Biochemist: A phenylalanine on a helix stands out at this site on NrdH-redoxin from the Asgard group. The binder is an antibody Fv, numbered sequentially along each chain.

The target sequence: MKVEVYTAPEDPNSDQLKEFLENRGVNYEEKCVVTQPELFDELVGRTGQGSVPACIVEGDIFVGFDSRVKRRLTQALDNNR

The starting design: VH: QVQLVQSGAEVKKPGSSVKVSCKASGGNSGFLLLSWVRQAPGQGLEWMGWIIGGSGRANYAQKFQGRVIITADESSNTAYMELNSLKSEDTAVYYCAKSEFLYDPDQGAQDFISFVIWGQGTMVTVSS VL: DIVLTQTPLSLPVSLGDQASISCRSSQSLVHSNGNNLLHWYLQKPGQSPKLLIYKASNRFSGVPDRFSGSGSGTDFTLKISRVEAEDLGVYFCSQDYSFDNYTFGAGTKLELK

Predicted structure:
Amino acid sequence: MKVEVYTAPEDPNSDQLKEFLENRGVNYEEKCVVTQPELFDELVGRTGQGSVPACIVEGDIFVGFDSRVKRRLTQALDNNR
Amino acid sequence: QVQLVQSGAEVKKPGSSVKVSCKASGGNSGFLLLSWVRQAPGQGLEWMGWIIGGSGRANYAQKFQGRVIITADESSNTAYMELNSLKSEDTAVYYCAKSEFLYDPDQGAQDFISFVIWGQGTMVTVSS
Amino acid sequence: DIVLTQTPLSLPVSLGDQASISCRSSQSLVHSNGNNLLHWYLQKPGQSPKLLIYKASNRFSGVPDRFSGSGSGTDFTLKISRVEAEDLGVYFCSQDYSFDNYTFGAGTKLELK
Repeated sequence: MKVEVYTAPEDPNSDQLKEFLENRGVNYEEKCVVTQPELFDELVGRTGQGSVPACIVEGDIFVGFDSRVKRRLTQALDNNR
Repeated sequence: QVQLVQSGAEVKKPGSSVKVSCKASGGNSGFLLLSWVRQAPGQGLEWMGWIIGGSGRANYAQKFQGRVIITADESSNTAYMELNSLKSEDTAVYYCAKSEFLYDPDQGAQDFISFVIWGQGTMVTVSS
Repeated sequence: DIVLTQTPLSLPVSLGDQASISCRSSQSLVHSNGNNLLHWYLQKPGQSPKLLIYKASNRFSGVPDRFSGSGSGTDFTLKISRVEAEDLGVYFCSQDYSFDNYTFGAGTKLELK
């Protein structure tokens, strides 16, 4: 299962998303758009917006990390296990 | 606090070019995306294009495609807008504006919003 | 291009009045994540524009609570509950829904009667 996470430093929602994935034992590639600014162009190209965090699970796109996104993301992770 | 400081006013002849600079300074002064917007006297705002600082990729409004070149120098946190083949209708104040992440408590995201921080503007006058 | 139509173009008021400014989009500004990508700016005479409201209803830092934004999809409204002298100027709406083609409304001039 391929999981990619776009983040920014000192963003509590980015930290919470990473913690959620780690607590579920999900391996992911972190892509920080501030420390590697070329990844911002990639984020825009893939999601159509510049918002962080963004999680991509096998091509399915999840922007932000609130209770609604968490439920949708949980379903996507379970469906791809 | 991030500030955008632009180069000074210019008077140009028709058919010439102008290059306006915009330097980001103070605070965390890099930019991920910076736009150029102009305002003719007594008129509204018109987006010209943006540049992504990390990749150097620029995108232009169709009206300006072929006449505008937007560039950046990451080492100096400075962006440039060059407008070629100037006409009298290009007389305007030219602004740079920086996009920023802004918190959205309802979405649980930092949203990347255009035109949050603006430069002071650069008056370009095109007259014979 | 996404066309933003502001009404009225000129809004004469007395201080203390409530003011209401409309912005209508030629297409929906609701992104797939539910965000309305419509923002409001104030340009005071001789100054650069300043952000007031982002994503239809969120006040930017330092903006007084007499400013409020509402609306979704294609119809958006900026309200000022009690106009003060410092609120005079030109109000613009903008959209960044189309990441490759940002646009602005023509502006609404808020001015004294």

How do they meet?

Structural biologist: That residue, target Phe40, lies against heavy Leu32, Leu33 and Phe112 and light Phe99. Target Asp41, Gln49 and Ser51 offer polar contacts nearby. All the structures and binding outcomes here are computational estimates, and none has been measured.

Biochemist: The first round puts alanine in place of heavy Leu33, which rests on target Phe40. What happens?

Structural biologist: The mutation is predicted to destabilize the complex, so leucine stays. No reliable pose emerges, but alanine is probably too short to cover the ring.

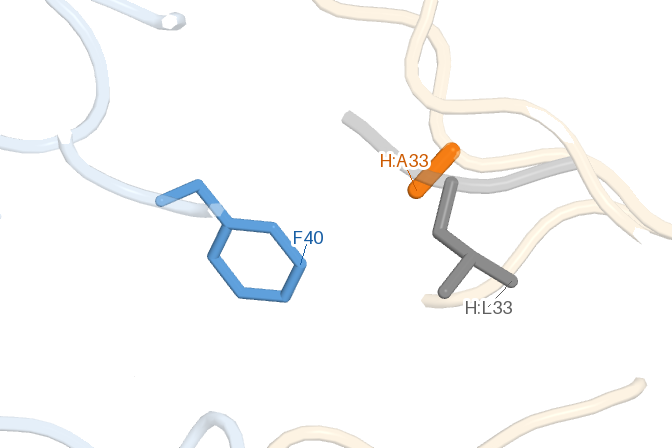
Alanine in place of heavy Leu33, overlaid on the earlier pose, with the old side chain gray, the new one orange and target Phe40 blue. These views use one predicted model apiece and draw its polar contacts as dashes; a bond that most other predictions lack is treated as absent in the text.

Biochemist: What about tyrosine in place of light Phe99, which touches target Phe40 and Val44?

Structural biologist: The predicted effect is destabilizing. Tyrosine keeps target Val44 but loses Phe40, perhaps because accommodating a hydroxyl at this nonpolar patch displaces the ring.

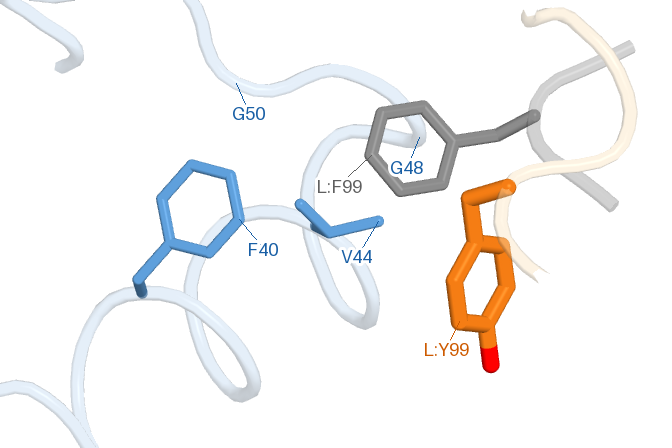
Tyrosine in place of light Phe99, near target Phe40 and Val44.

Biochemist: And leucine in place of heavy Arg57, the salt-bridge partner of target Asp41?

Structural biologist: That is predicted to destabilize the complex greatly. The pose is uncertain, but leucine cannot pair with a carboxylate, which suggests the positive charge matters.

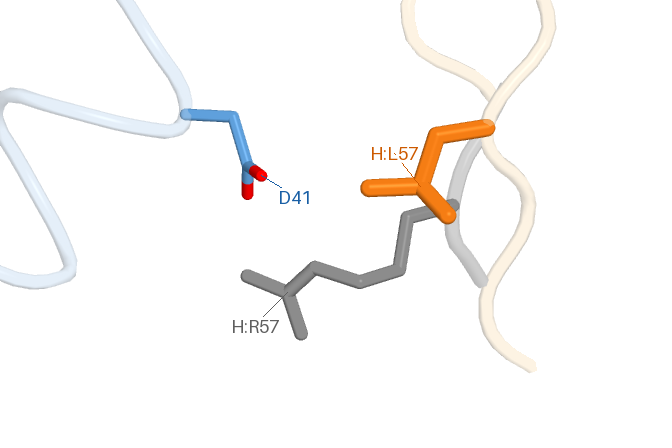
Leucine in place of heavy Arg57, with target Asp41.

Biochemist: Heavy Asp111, in CDR-H3, hydrogen-bonds to target Ser51. What does glutamate do in its place?

Structural biologist: Predicted stability is essentially unchanged, and aspartate stays. Glutamate makes the same bond, so the extra length seems tolerated.

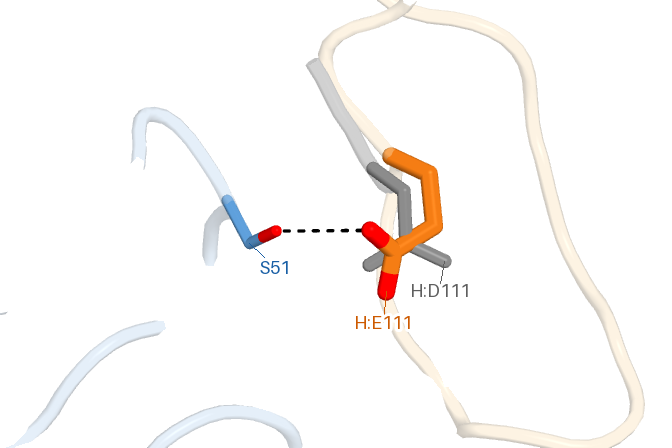
Glutamate in place of heavy Asp111, with target Ser51.

Biochemist: And isoleucine in place of that same Asp111?

Structural biologist: It is predicted to destabilize the complex. There is no dependable pose, though a likely cost is that a hydrocarbon side chain cannot hydrogen-bond to target Ser51.

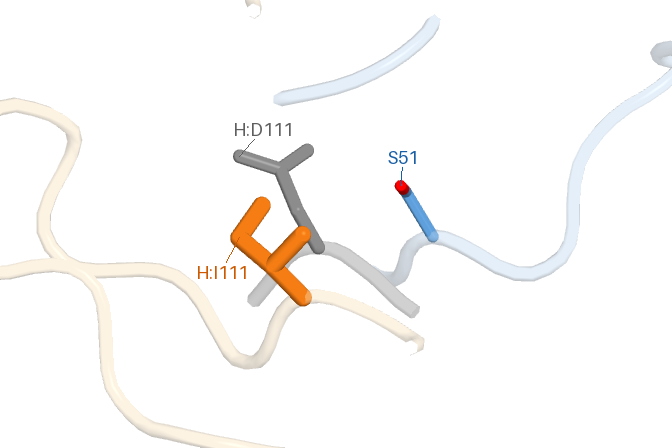
Isoleucine in place of heavy Asp111, with target Ser51.

Biochemist: Heavy Gln110 lies against target Asp11, and its backbone bonds to that of target Val52. How does phenylalanine fare in its place?

Structural biologist: A large destabilization is predicted, leaving the starting design as the running best. The variant cannot be placed with confidence; the rigid ring may be too bulky here.

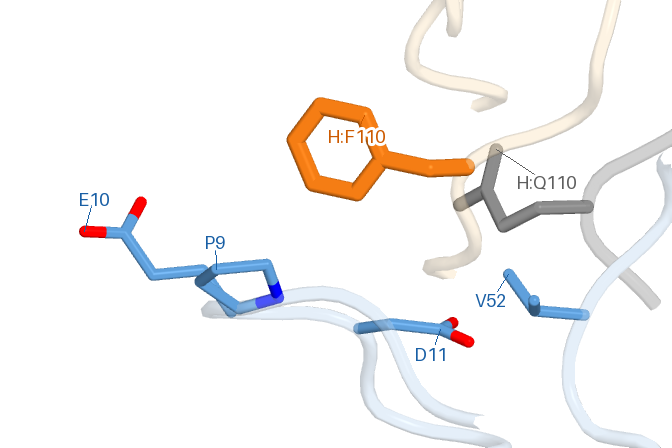
Phenylalanine in place of heavy Gln110, near target Asp11 and Val52.

Biochemist: What about leucine in place of Gln110?

Structural biologist: Leucine is predicted to stabilize the complex and enters the running best. It keeps the contact with target Asp11, although the hydrogen bonds from heavy residues 108, 110 and 111 to target Phe65, Val52 and Ser51 drop out. New packing joins heavy Ile52 to target Val44, heavy Arg57 to target Asp41, and light Phe99 to target Gln49. A moderately sized nonpolar side chain may let the interface settle more closely.

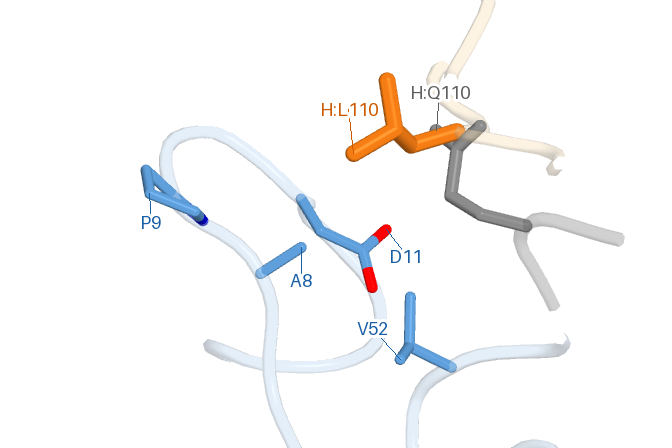
Leucine in place of heavy Gln110, near target Ala8, Asp11 and Val52.

Biochemist: The next round puts leucine in place of heavy Phe112, which sits against target Phe40 and Gly50. What follows?

Structural biologist: This is predicted to destabilize the complex severely. Leucine keeps both contacts and adds a backbone bond to target Gly50, but the pose moves. Other hydrogen bonds form, while heavy Leu33, Ile52 and Arg57 lose packing against the target helix. In this design, that loss apparently outweighs the gains.

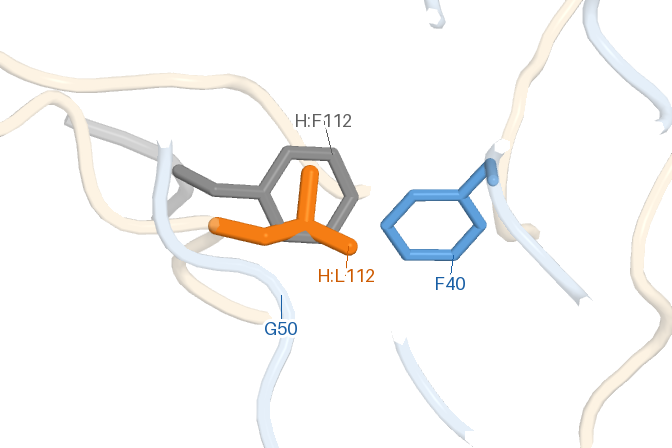
Leucine in place of heavy Phe112, with target Phe40 and Gly50.

Biochemist: How about tryptophan in place of heavy Phe112, together with glutamate in place of light Asp96, which has no steady target contact?

Structural biologist: The pair is predicted to destabilize the complex, and neither is kept. Tryptophan still touches target Phe40 and Gly50, glutamate finds no lasting partner, and light His31 loses its hydrogen bond to target Gln49. The larger ring might nudge the light chain, but the two mutations cannot be judged separately.

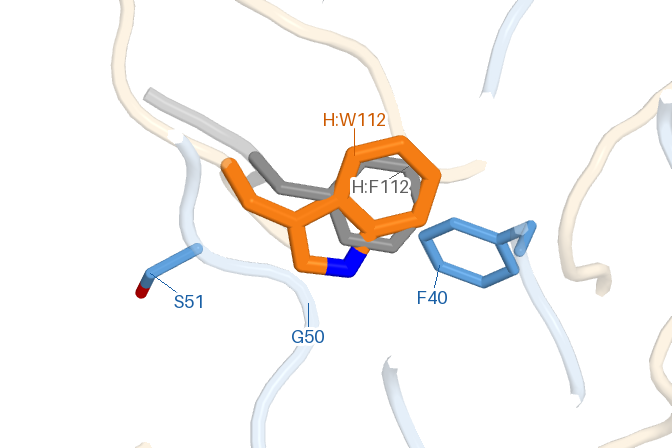
Tryptophan in place of heavy Phe112, with target Phe40, Gly50 and Ser51.

Biochemist: Heavy Ser55 touches and hydrogen-bonds to target Asp41. What does aspartate do in its place?

Structural biologist: Strong destabilization is the prediction. No trustworthy pose results, but repulsion between neighboring carboxylates is a plausible cause.

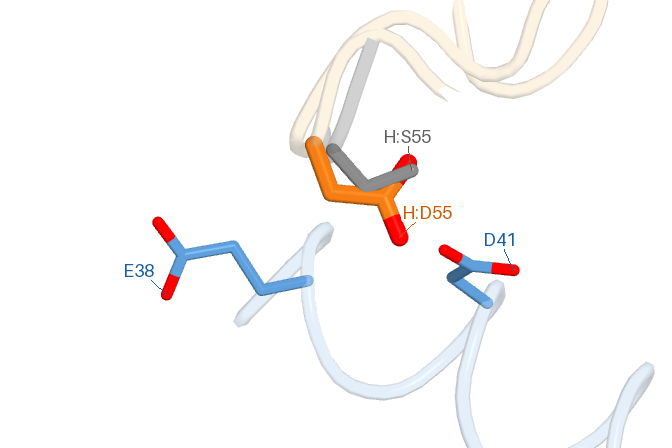
Aspartate in place of heavy Ser55, overlaid on the earlier pose, with target Glu38 and Asp41.

Biochemist: And tyrosine in place of heavy Gly108, which just grazes target Pro12?

Structural biologist: The complex is predicted to be about as stable as before, so glycine remains. Tyrosine does rest against the proline, but that contact seems to add little overall.

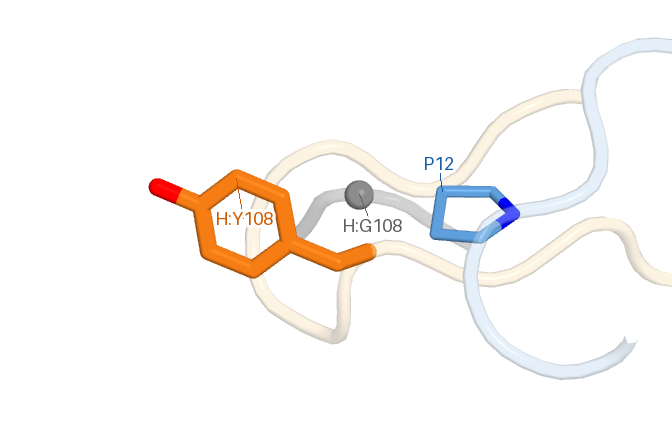
Tyrosine in place of heavy Gly108, with target Pro12.

Biochemist: What about tyrosine in place of heavy Phe112, against target Phe40 and Gly50?

Structural biologist: It is predicted to destabilize the complex sharply. Both contacts persist and a backbone bond to target Gly50 appears, but the binder shifts, parting heavy Ser55 from target Asp41 and heavy Ile52 from target Val44. Making room for the hydroxyl may pull CDR-H2 off the helix.

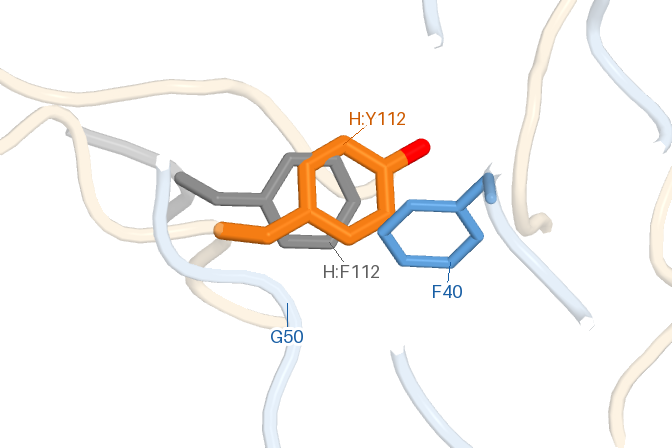
Tyrosine in place of heavy Phe112, with target Phe40 and Gly50.

Biochemist: Heavy Ile52 touches target Phe40, Asp41 and Val44 in the running best. How does phenylalanine fare in its place?

Structural biologist: This mutation is predicted to stabilize the complex and is carried forward. The ring meets the same residues, probably covering that helix face more fully. Light Ser32 and Asn33 gain hydrogen bonds to target Gln49 and Ser51 respectively, while light His31 loses its bond to Gln49 and heavy Leu33 leaves target Phe40.

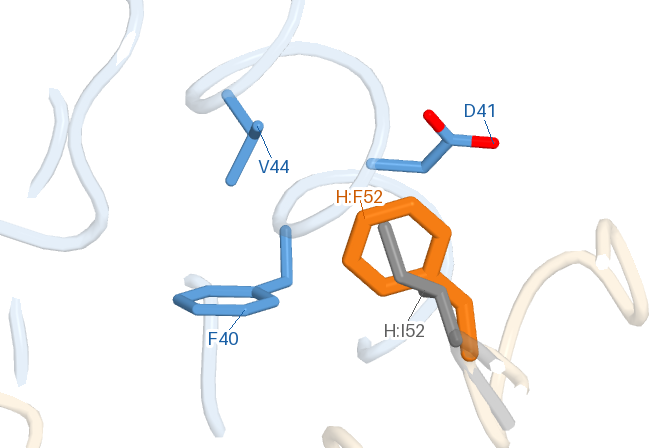
Phenylalanine in place of heavy Ile52, with target Phe40, Asp41 and Val44.

Biochemist: Next come aspartate in place of heavy Tyr103, which touches target Pro12, and asparagine in place of light His31, which touches target Gln49. What is the result?

Structural biologist: Together they are predicted to stabilize the complex, and both are kept. The aspartate has no consistent target contact, the asparagine only brushes Gln49, and light Asn33 loses its bond to target Ser51. However, heavy Phe101 reaches target Phe40, and heavy Gly108 and Leu110 regain backbone bonds to target Phe65 and Val52. Smaller side chains may let CDR-H3 seat better, though neither mutation can be credited alone.

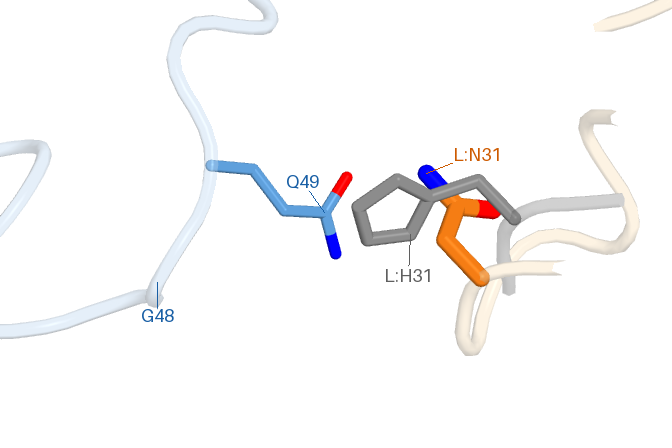
Asparagine in place of light His31, with target Gly48 and Gln49.

Biochemist: Another round combines asparagine in place of heavy Gly30, threonine in place of heavy Asp111, leucine in place of heavy Phe112 and lysine in place of light Asp100. Going in, Asp111 bonds to target Ser51, Phe112 meets target Phe40 and Gly50, and the others lack steady contacts. What happens?

Structural biologist: The set is predicted to stabilize the complex and becomes the running best. Heavy Asn30 bonds to the backbone of target Val34, and heavy Thr111 preserves the Ser51 bond. Heavy Leu112 keeps its neighbors and adds a backbone bond to Gly50. Light Lys100 makes no steady contact, and heavy Leu110 loses packing against target Val52.

Leucine at heavy 112 was strongly disfavored alone in an earlier design, so either its surroundings now suit it or the other mutations outweigh its cost.

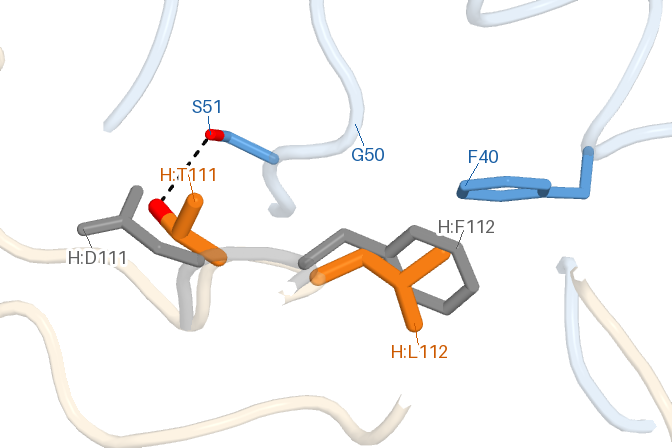
Leucine in place of heavy Phe112 and threonine in place of heavy Asp111, with target Phe40, Gly50 and Ser51.

Biochemist: And histidine in place of heavy Phe52, which covers target Phe40, Asp41 and Val44?

Structural biologist: Histidine is predicted to destabilize the complex, so phenylalanine stays. The new ring lies against target Pro37, Glu38 and Phe40 and bonds to the Pro37 backbone. CDR-H3 gains contacts, but heavy Ser55 loses target Asp41 and heavy Asn30 loses target Val34. The smaller, polar ring seems less suited to the surface around target Val44.

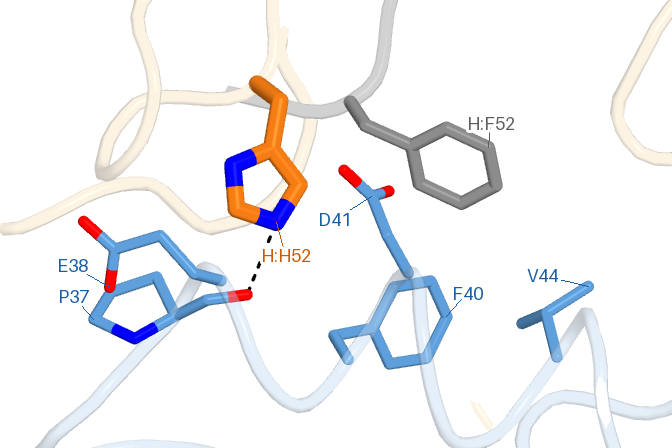
Histidine in place of heavy Phe52, with target Pro37, Glu38, Phe40, Asp41 and Val44.

Biochemist: Which design is best overall?

Structural biologist: The one from round fifteen, with heavy Asn30, Phe52, Asp103, Leu110, Thr111 and Leu112 and light Asn31 and Lys100. It is predicted to form a far more stable complex than the starting design, and its interface is modelled with confidence.

Its sequence: VH: QVQLVQSGAEVKKPGSSVKVSCKASGGNSNFLLLSWVRQAPGQGLEWMGWIFGGSGRANYAQKFQGRVIITADESSNTAYMELNSLKSEDTAVYYCAKSEFLDDPDQGALTLISFVIWGQGTMVTVSS VL: DIVLTQTPLSLPVSLGDQASISCRSSQSLVNSNGNNLLHWYLQKPGQSPKLLIYKASNRFSGVPDRFSGSGSGTDFTLKISRVEAEDLGVYFCSQDYSFKNYTFGAGTKLELK

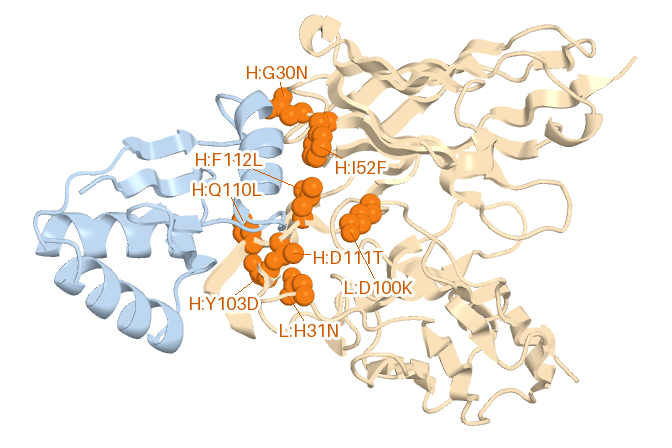
The whole final complex, with the target pale blue, the binder pale orange and the side chains that differ from the start as orange spheres.

Biochemist: So what does this target want from a binder?

Structural biologist: The predictions favor nonpolar cover over the patch formed by target Phe40 and Val44, supplied by heavy Leu32, Phe52, Phe101 and Leu112 and light Phe99. Beside target Asp41, they favor a small hydrogen-bond donor and a positive charge, heavy Ser55 and Arg57. Along the target loops, they favor a medium aliphatic side chain at heavy 110 and a polar partner for target Ser51 at heavy 111. CDR-H3 backbone bonds to target Gly50, Val52 and Phe65 extend the modelled interface, as do bonds from light Ser32 and Asn33 to target Gln49.

They disfavor an acid at heavy 55, leucine at heavy 57, alanine at heavy 33, phenylalanine at heavy 110 and isoleucine at heavy 111. More polar rings around target Phe40 also fare poorly, and heavy 112 needs judging in context. An added hydrogen bond is not enough to improve predicted stability when contacts with the target helix are lost along the way.